How does a small protein grip a surface that is both oily and charged? This site on a DUF3768 domain-containing protein from Alphaproteobacteria sets aromatic strands beside acidic loops, so a binder must cover hydrophobic rings without leaving nearby charges buried and unpaired.

The target: MTNYKEQNTNILQSQIIVALNDRLRKYGVGGRIVMTQGIAALQQSVIHDIVQAIRSFNSFTEENDPHAEHDFGFVQIGQHSVFWKIDYYDESLSMHSPDKADPNVTVRVMTIMLADEY

The starting design, an 88-residue minibinder: RRRRRRGRFGDGSEEHWDLYARVARFVKGETDEDDEDMIALFEDPDDRAYLRALIEMRKNGEKLDLDRDDYERLMRMVARVLERRLRQ

Computed backbone of the complex, before any changes:
């Protein structure tokens, strides 16, 4: 039975996932932020601009965020096309998280990379 | 800052998101664009082949349930198109 209680539970979990992802992206809290070698090799001022653009992004749409989780995106800084994504691991970092809505069992990792690195 | 409907970053971000949205809607069958005109936007043969495969799945009546990897790939494909244009 798909009923309103099940739908409300799913909506609450989605809202939790978005909030945890936004907190990490906007404030660097509740997870790990890593940069690939390509990003790390850029001038510090460019890296700063990339991070600020990712933090301030607020134009998620059905096309660019089709699963409504705020878990990946793109920014252009000068000539650099930058992709970022958030992945969810279990506490041992060996498997996917058993519940990405529960920060007690999830290690969130946001990776910032050049679009052509993967 | 975001009163502009675009809500975008940098000069290239707006163009990227506009083209990405166009391609994403086309793949889902939500536009009436010609298949070959859309494919011609992409110069990379692997990108063209991927787009053709999605078009064929849709035409065969298969439900396109694109996952995050598919959307990430579309996003990167669009970035390649625009990066080549900037080099022109």

All structures and outcomes here come from computer prediction, and nothing has been measured in a lab. Each trial mutates the reference, meaning the best binder so far, which meets the target mainly through helices 1 and 4.

## Trial 1: Arg25Leu

Arg25, on binder helix 1, forms a salt bridge with target Glu63. Arg25Leu likely disfavors complex formation. No reliable bound arrangement emerges, probably because leucine cannot pair with the acid.

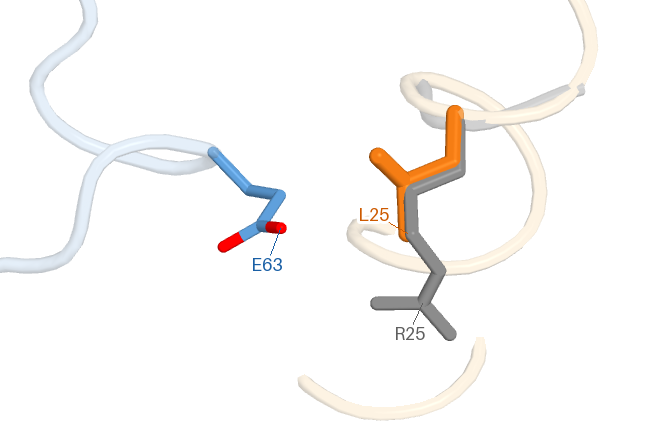
Arg25Leu beside target Glu63, with the old side chain gray, the new one orange and the target blue. The close-ups each come from a single predicted structure, whose polar contacts are dashed; the description keeps to bonds found in a majority of the models.

## Trial 2: Phe9Leu+Lys28Glu

Phe9, in a binder loop, grazes target Gln76, while Lys28 on helix 1 has no steady partner. The pair is predicted to reduce affinity. The binder's placement becomes uncertain, which such sparse contacts do not explain.

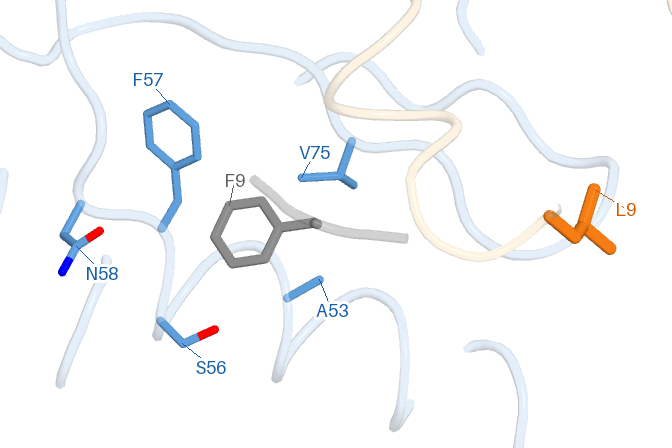
Phe9Leu overlaid on the reference pose, near target Ala53, Phe57 and Val75.

## Trial 3: Arg68Ser

Arg68, on binder helix 4, forms salt bridges with target Asp71 and Asp87, hydrogen-bonds to the Ile86 backbone and lies against Phe72 and Lys85. In predicted binding, Arg68Ser underperforms the reference. No convincing complex forms, and serine is presumably too short to replace those links.

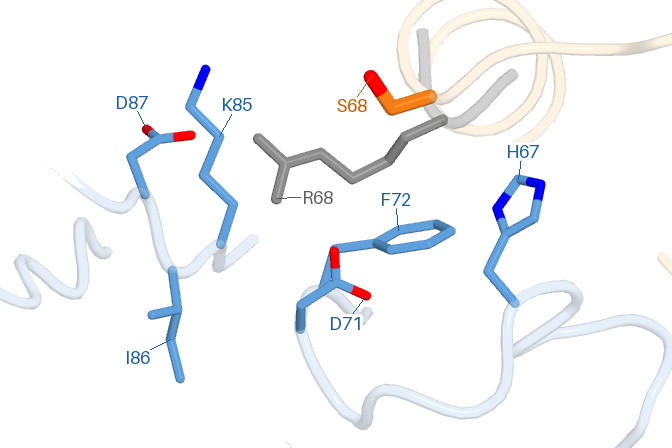
Arg68Ser overlaid on the reference pose, near target Asp71, Ile86 and Asp87.

## Trial 4: Arg68Lys

Arg68Lys keeps the positive charge that faces target Asp71 and Asp87. It likely works against complex formation. With the docking again unresolved, charge alone seems insufficient: arginine's flat guanidinium can engage more partners at once than lysine's amine.

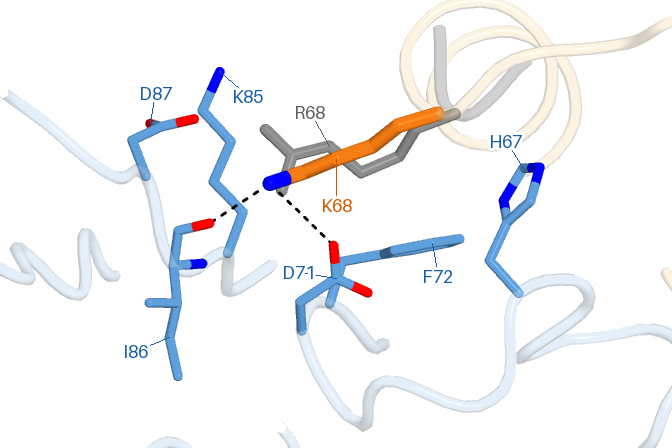
Arg68Lys among target Asp71, Lys85 and Asp87.

## Trial 5: Arg6Thr+His16Trp

Binder loop residue Arg6 makes no lasting contact, while His16 on helix 1 rests on target Phe74. Together the mutations are predicted to lower affinity. The binder finds no dependable position. Tryptophan may crowd the site, but its effect is not isolated.

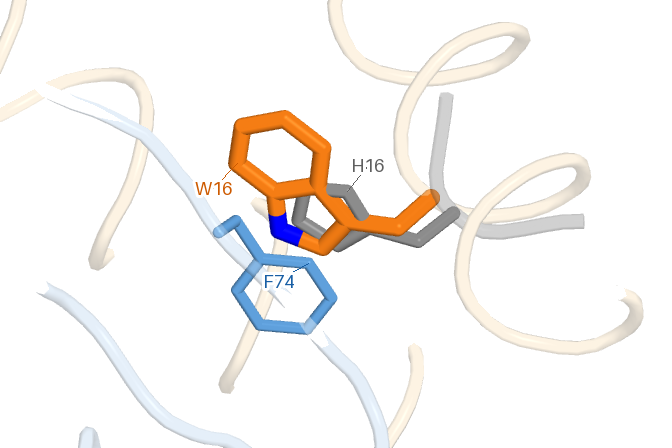
His16Trp next to target Phe74.

## Trial 6: Arg76Phe

Arg76, on binder helix 4, touches target Phe83 and Tyr118 and hydrogen-bonds to the Ala115 backbone. Modelled binding of Arg76Phe parallels the reference, which stays unchanged. Phenylalanine touches the same residues without the hydrogen bond, so ring packing may offset that loss.

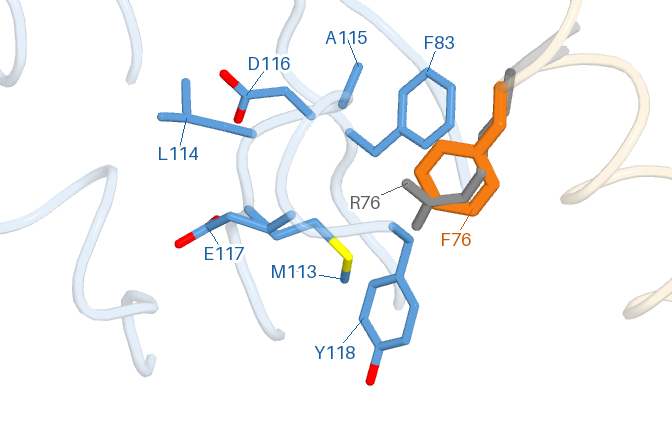
Arg76Phe near target Phe83, Ala115 and Tyr118.

## Trial 7: Tyr20Arg

Tyr20, on binder helix 1, lies across target Glu63 and Asn64, hydrogen-bonding to the Glu63 backbone. Tyr20Arg likely disfavors association. The complex is poorly defined, suggesting that a ring suits this spot better than a flexible cation, despite the nearby acid.

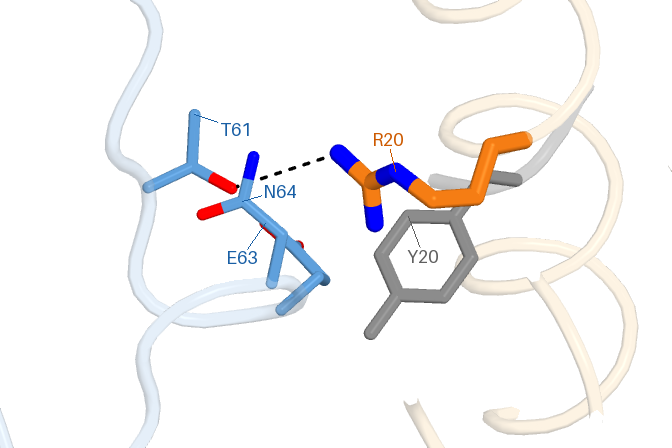
Tyr20Arg beside target Thr61, Glu63 and Asn64.

## Trial 8: Glu72Asn+Glu83Asp

On binder helix 4, Glu72 touches target Phe72, and Glu83 hydrogen-bonds to target Ser81. The pair is predicted to weaken binding. No clear pose results. Both side chains lose reach and helix propensity, so either could be responsible.

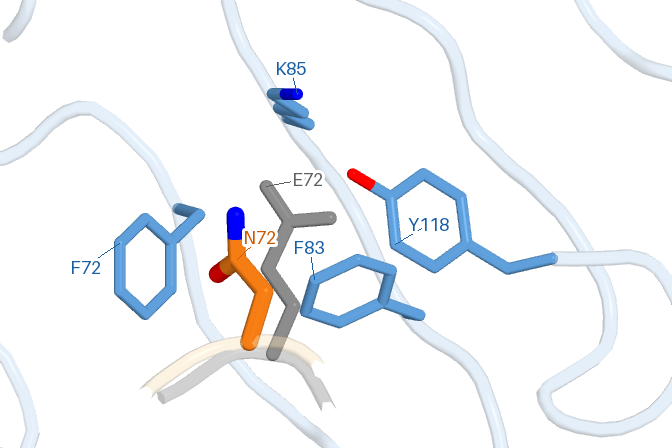
Glu72Asn near target Phe72, Phe83, Lys85 and Tyr118.

## Trial 9: Tyr71Glu

Tyr71, on binder helix 4, leans on target Pro66 and Phe72. Computed binding of Tyr71Glu falls short of the reference. The variant cannot be placed reliably, plausibly because it trades ring packing for a negative charge beside an acidic loop.

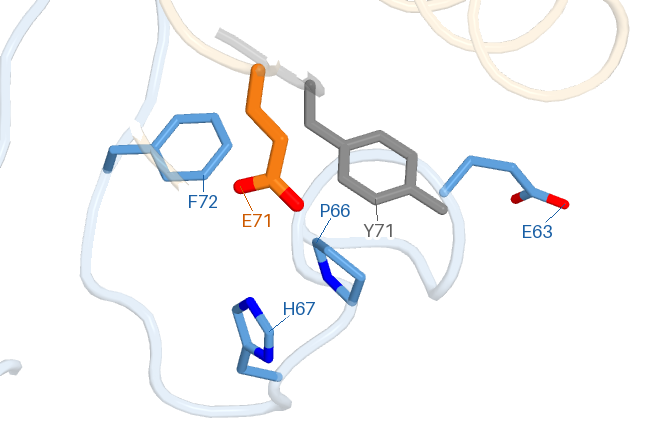
Tyr71Glu near target Glu63, Pro66 and Phe72.

## Trial 10: Arg76Trp+Ala79Met

Binder Arg76 meets target Phe83, Ala115 and Tyr118, while Ala79, a turn along helix 4, touches target Phe74. The mutations likely hinder complex formation. The bound geometry is uncertain, and either bulky replacement might overfill the available space.

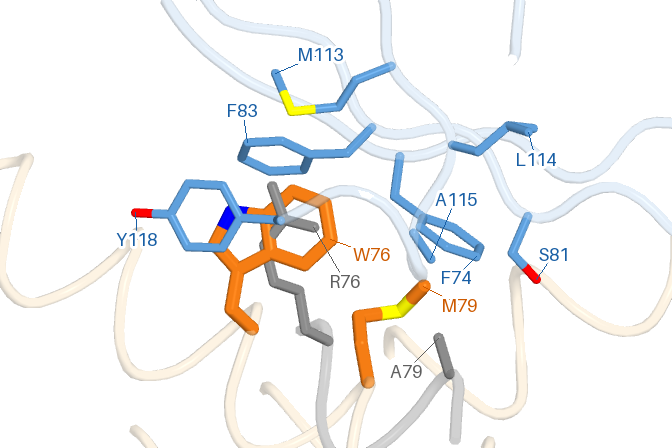
Arg76Trp+Ala79Met near target Phe74, Ser81, Phe83 and Tyr118.

## Trial 11: Tyr71Lys+Glu72Phe

Binder Tyr71 and Glu72 both touch target Phe72, and the tyrosine also reaches Pro66. The pair is predicted to enhance affinity greatly and becomes the reference.

Binder Lys71 hydrogen-bonds to the target Asn64 backbone and still touches target Phe72. The new phenylalanine nestles among target Phe72, Phe83, Lys85 and Tyr118. The pose shifts: binder Asp11 meets target Val75, binder Gly12 makes a backbone hydrogen bond with target Gln76, and binder Ser13 moves from that glutamine to target Phe74. Binder Tyr20 loses its hydrogen bond, and binder Met75 leaves target Phe72. Better aromatic packing and a cation near the acidic loop may both contribute.

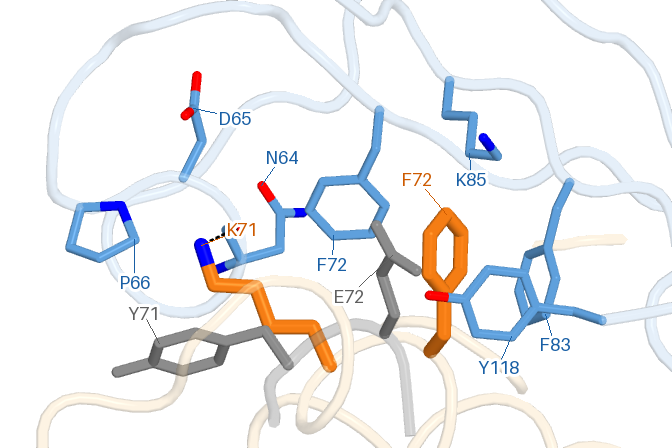
Tyr71Lys+Glu72Phe with target Asn64, Phe72, Phe83, Lys85 and Tyr118.

## Trial 12: Ser13Glu

Ser13, on binder helix 1, now sits against target Phe74. Ser13Glu trails the reference in predicted binding. Glutamate adds contact with target Val75 and a hydrogen bond to the Gln76 backbone, and binder Phe9 reaches target Ala53. However, binder Asp11 and Gly12 lose their recent links, apparently a poor exchange.

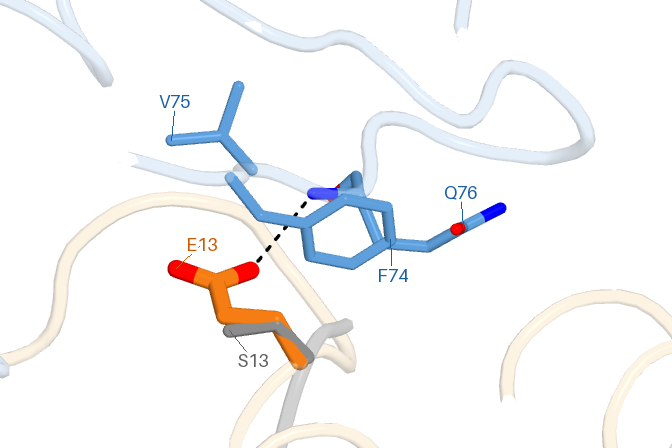
Ser13Glu beside target Phe74, Val75 and Gln76.

## Trial 13: Arg25Ser+Arg76Trp

Binder Arg25 pairs with target Glu63, while binder Arg76 now touches target Phe83 and Ala115 and bonds to the Tyr118 backbone. The mutations likely disfavor complex formation strongly. No trustworthy pose remains. The lost salt bridge, tryptophan's bulk or both could be at fault.

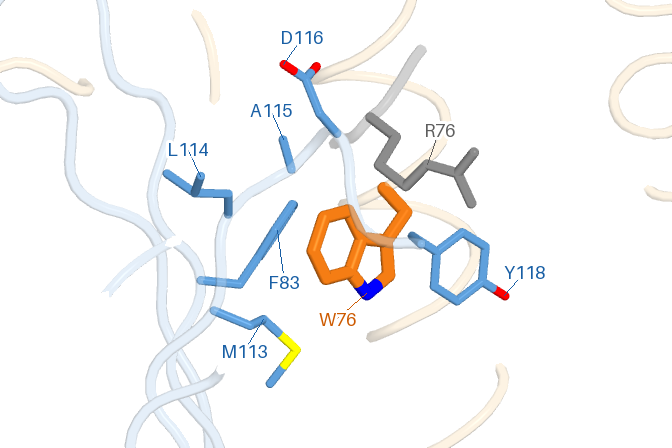
Arg76Trp near target Phe83, Ala115 and Tyr118.

## Trial 14: Phe72Tyr

Binder Phe72 sits among target Phe72, Phe83, Lys85 and Tyr118. Phe72Tyr is predicted to reduce affinity. The contacts are unchanged and offer no explanation, though partly burying a hydroxyl may carry a cost.

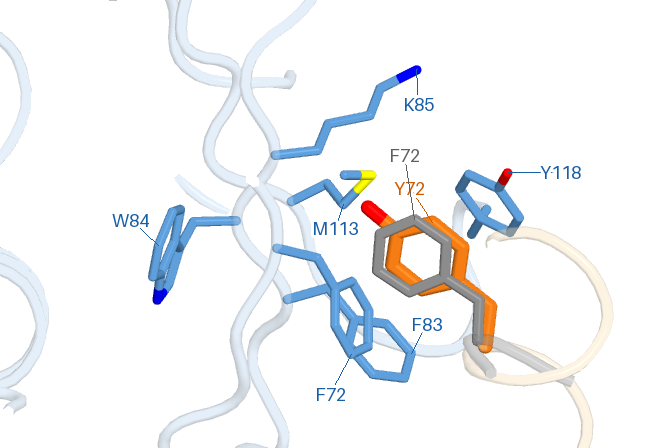
Phe72Tyr among target Phe72, Phe83, Lys85 and Tyr118.

## Trial 15: Phe9Trp

Binder loop residue Phe9 currently touches target Ser59. Phe9Trp roughly matches the reference in modelled binding and is not kept. Tryptophan makes no persistent contact, suggesting that the original one matters little.

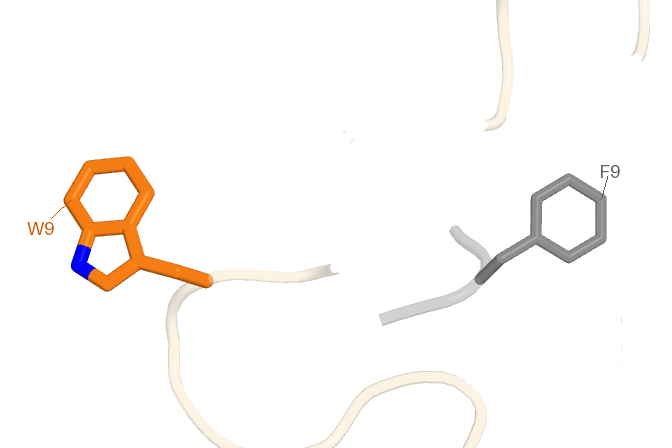
Phe9Trp, with the old binder overlaid on the new pose and no target residue close enough to draw.

## Trial 16: Phe72Asp

Phe72Asp puts an acid where the binder's ring meets target Lys85 and its aromatic neighbors. It likely sets complex formation back severely. The binder has no well-defined placement, probably because any attraction to lysine cannot repay lost packing and the cost of stripping water from a carboxylate.

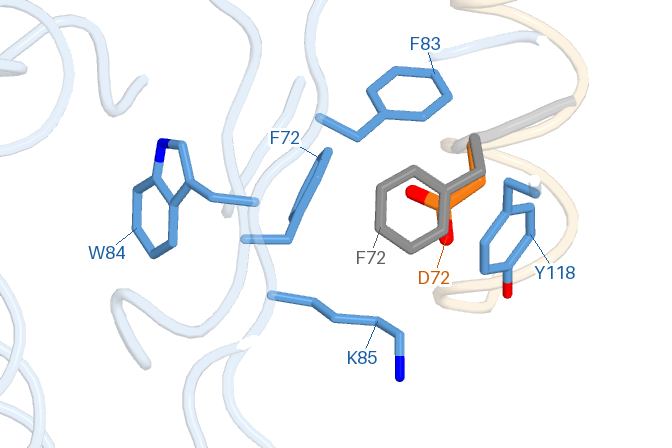
Phe72Asp overlaid on the reference pose, near target Phe72, Phe83 and Lys85.

## Trial 17: Gly12Ile+Asp69His

Binder loop residue Gly12 bonds backbone to backbone with target Gln76, and Asp69 on helix 4 hydrogen-bonds to target Tyr118. The pair is expected to lower affinity. Both bonds survive, each new side chain rests against its partner, and binder Ser13 gains target Val75, so the contacts leave the decline unexplained.

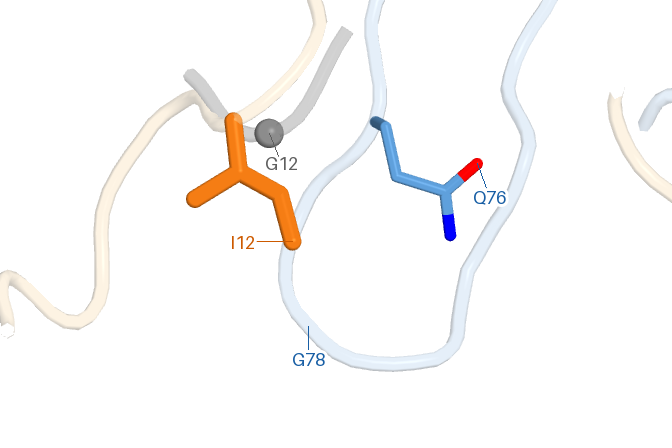
Gly12Ile near target Gln76 and Gly78.

## Trial 18: Ala79Val

Binder Ala79 now only brushes target Ser81. In predicted binding, Ala79Val outperforms the reference and replaces it. Valine contacts target Phe74 and Ser81, and binder Trp17 gains a hydrogen bond to the target Phe74 backbone. A little extra hydrophobic volume seems to fill a gap.

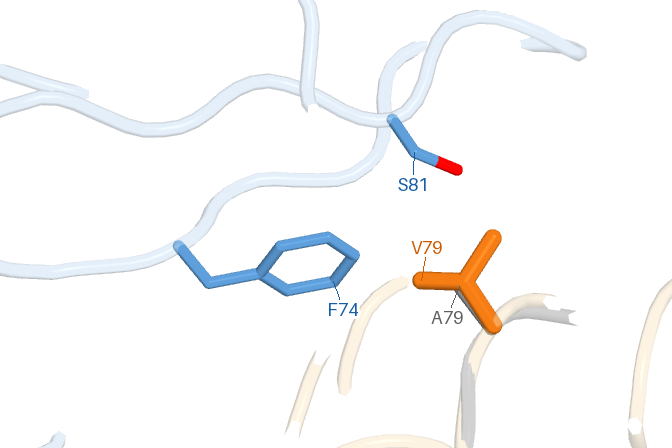
Ala79Val beside target Phe74 and Ser81.

## What this target wants

The best design carries Tyr71Lys+Glu72Phe+Ala79Val and is predicted to bind far better than the start, with a confidently modelled interface.

Its sequence: RRRRRRGRFGDGSEEHWDLYARVARFVKGETDEDDEDMIALFEDPDDRAYLRALIEMRKNGEKLDLDRDDKFRLMRMVVRVLERRLRQ

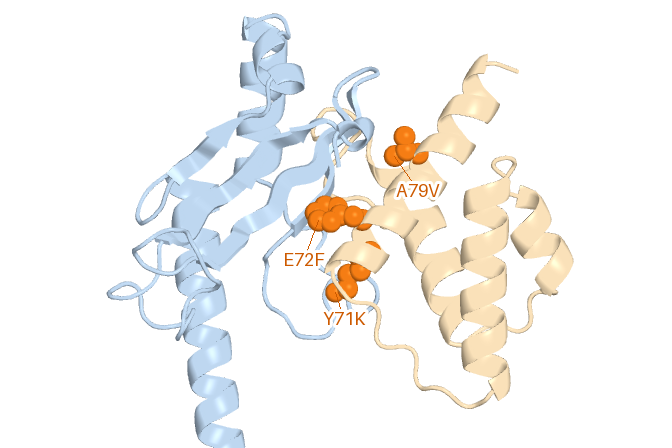
The final complex, with the target pale blue, the binder pale orange and the mutated side chains as orange spheres.

The predictions favor hydrophobic cover for the target's aromatic strands. Binder position 72 prefers phenylalanine to tyrosine and especially to aspartate, while position 79 prefers valine to alanine. Binder His16, Trp17 and Met75 also cover target Phe74.

Around that patch, they favor specific partners for the acidic loops: binder Arg25 for target Glu63, binder Arg68 for target Asp71 and Asp87, and tyrosine at binder position 20. Binder Lys71 fits this pattern, though it is never tested alone.

They argue against acids at binder positions 13, 71 and 72, and against even lysine at 68. Position 76 tolerates phenylalanine in the starting pose, but both variants with tryptophan there fare worse, each alongside another mutation. Extra contacts alone do not ensure better predicted binding, so check what each mutation displaces as well as what it adds.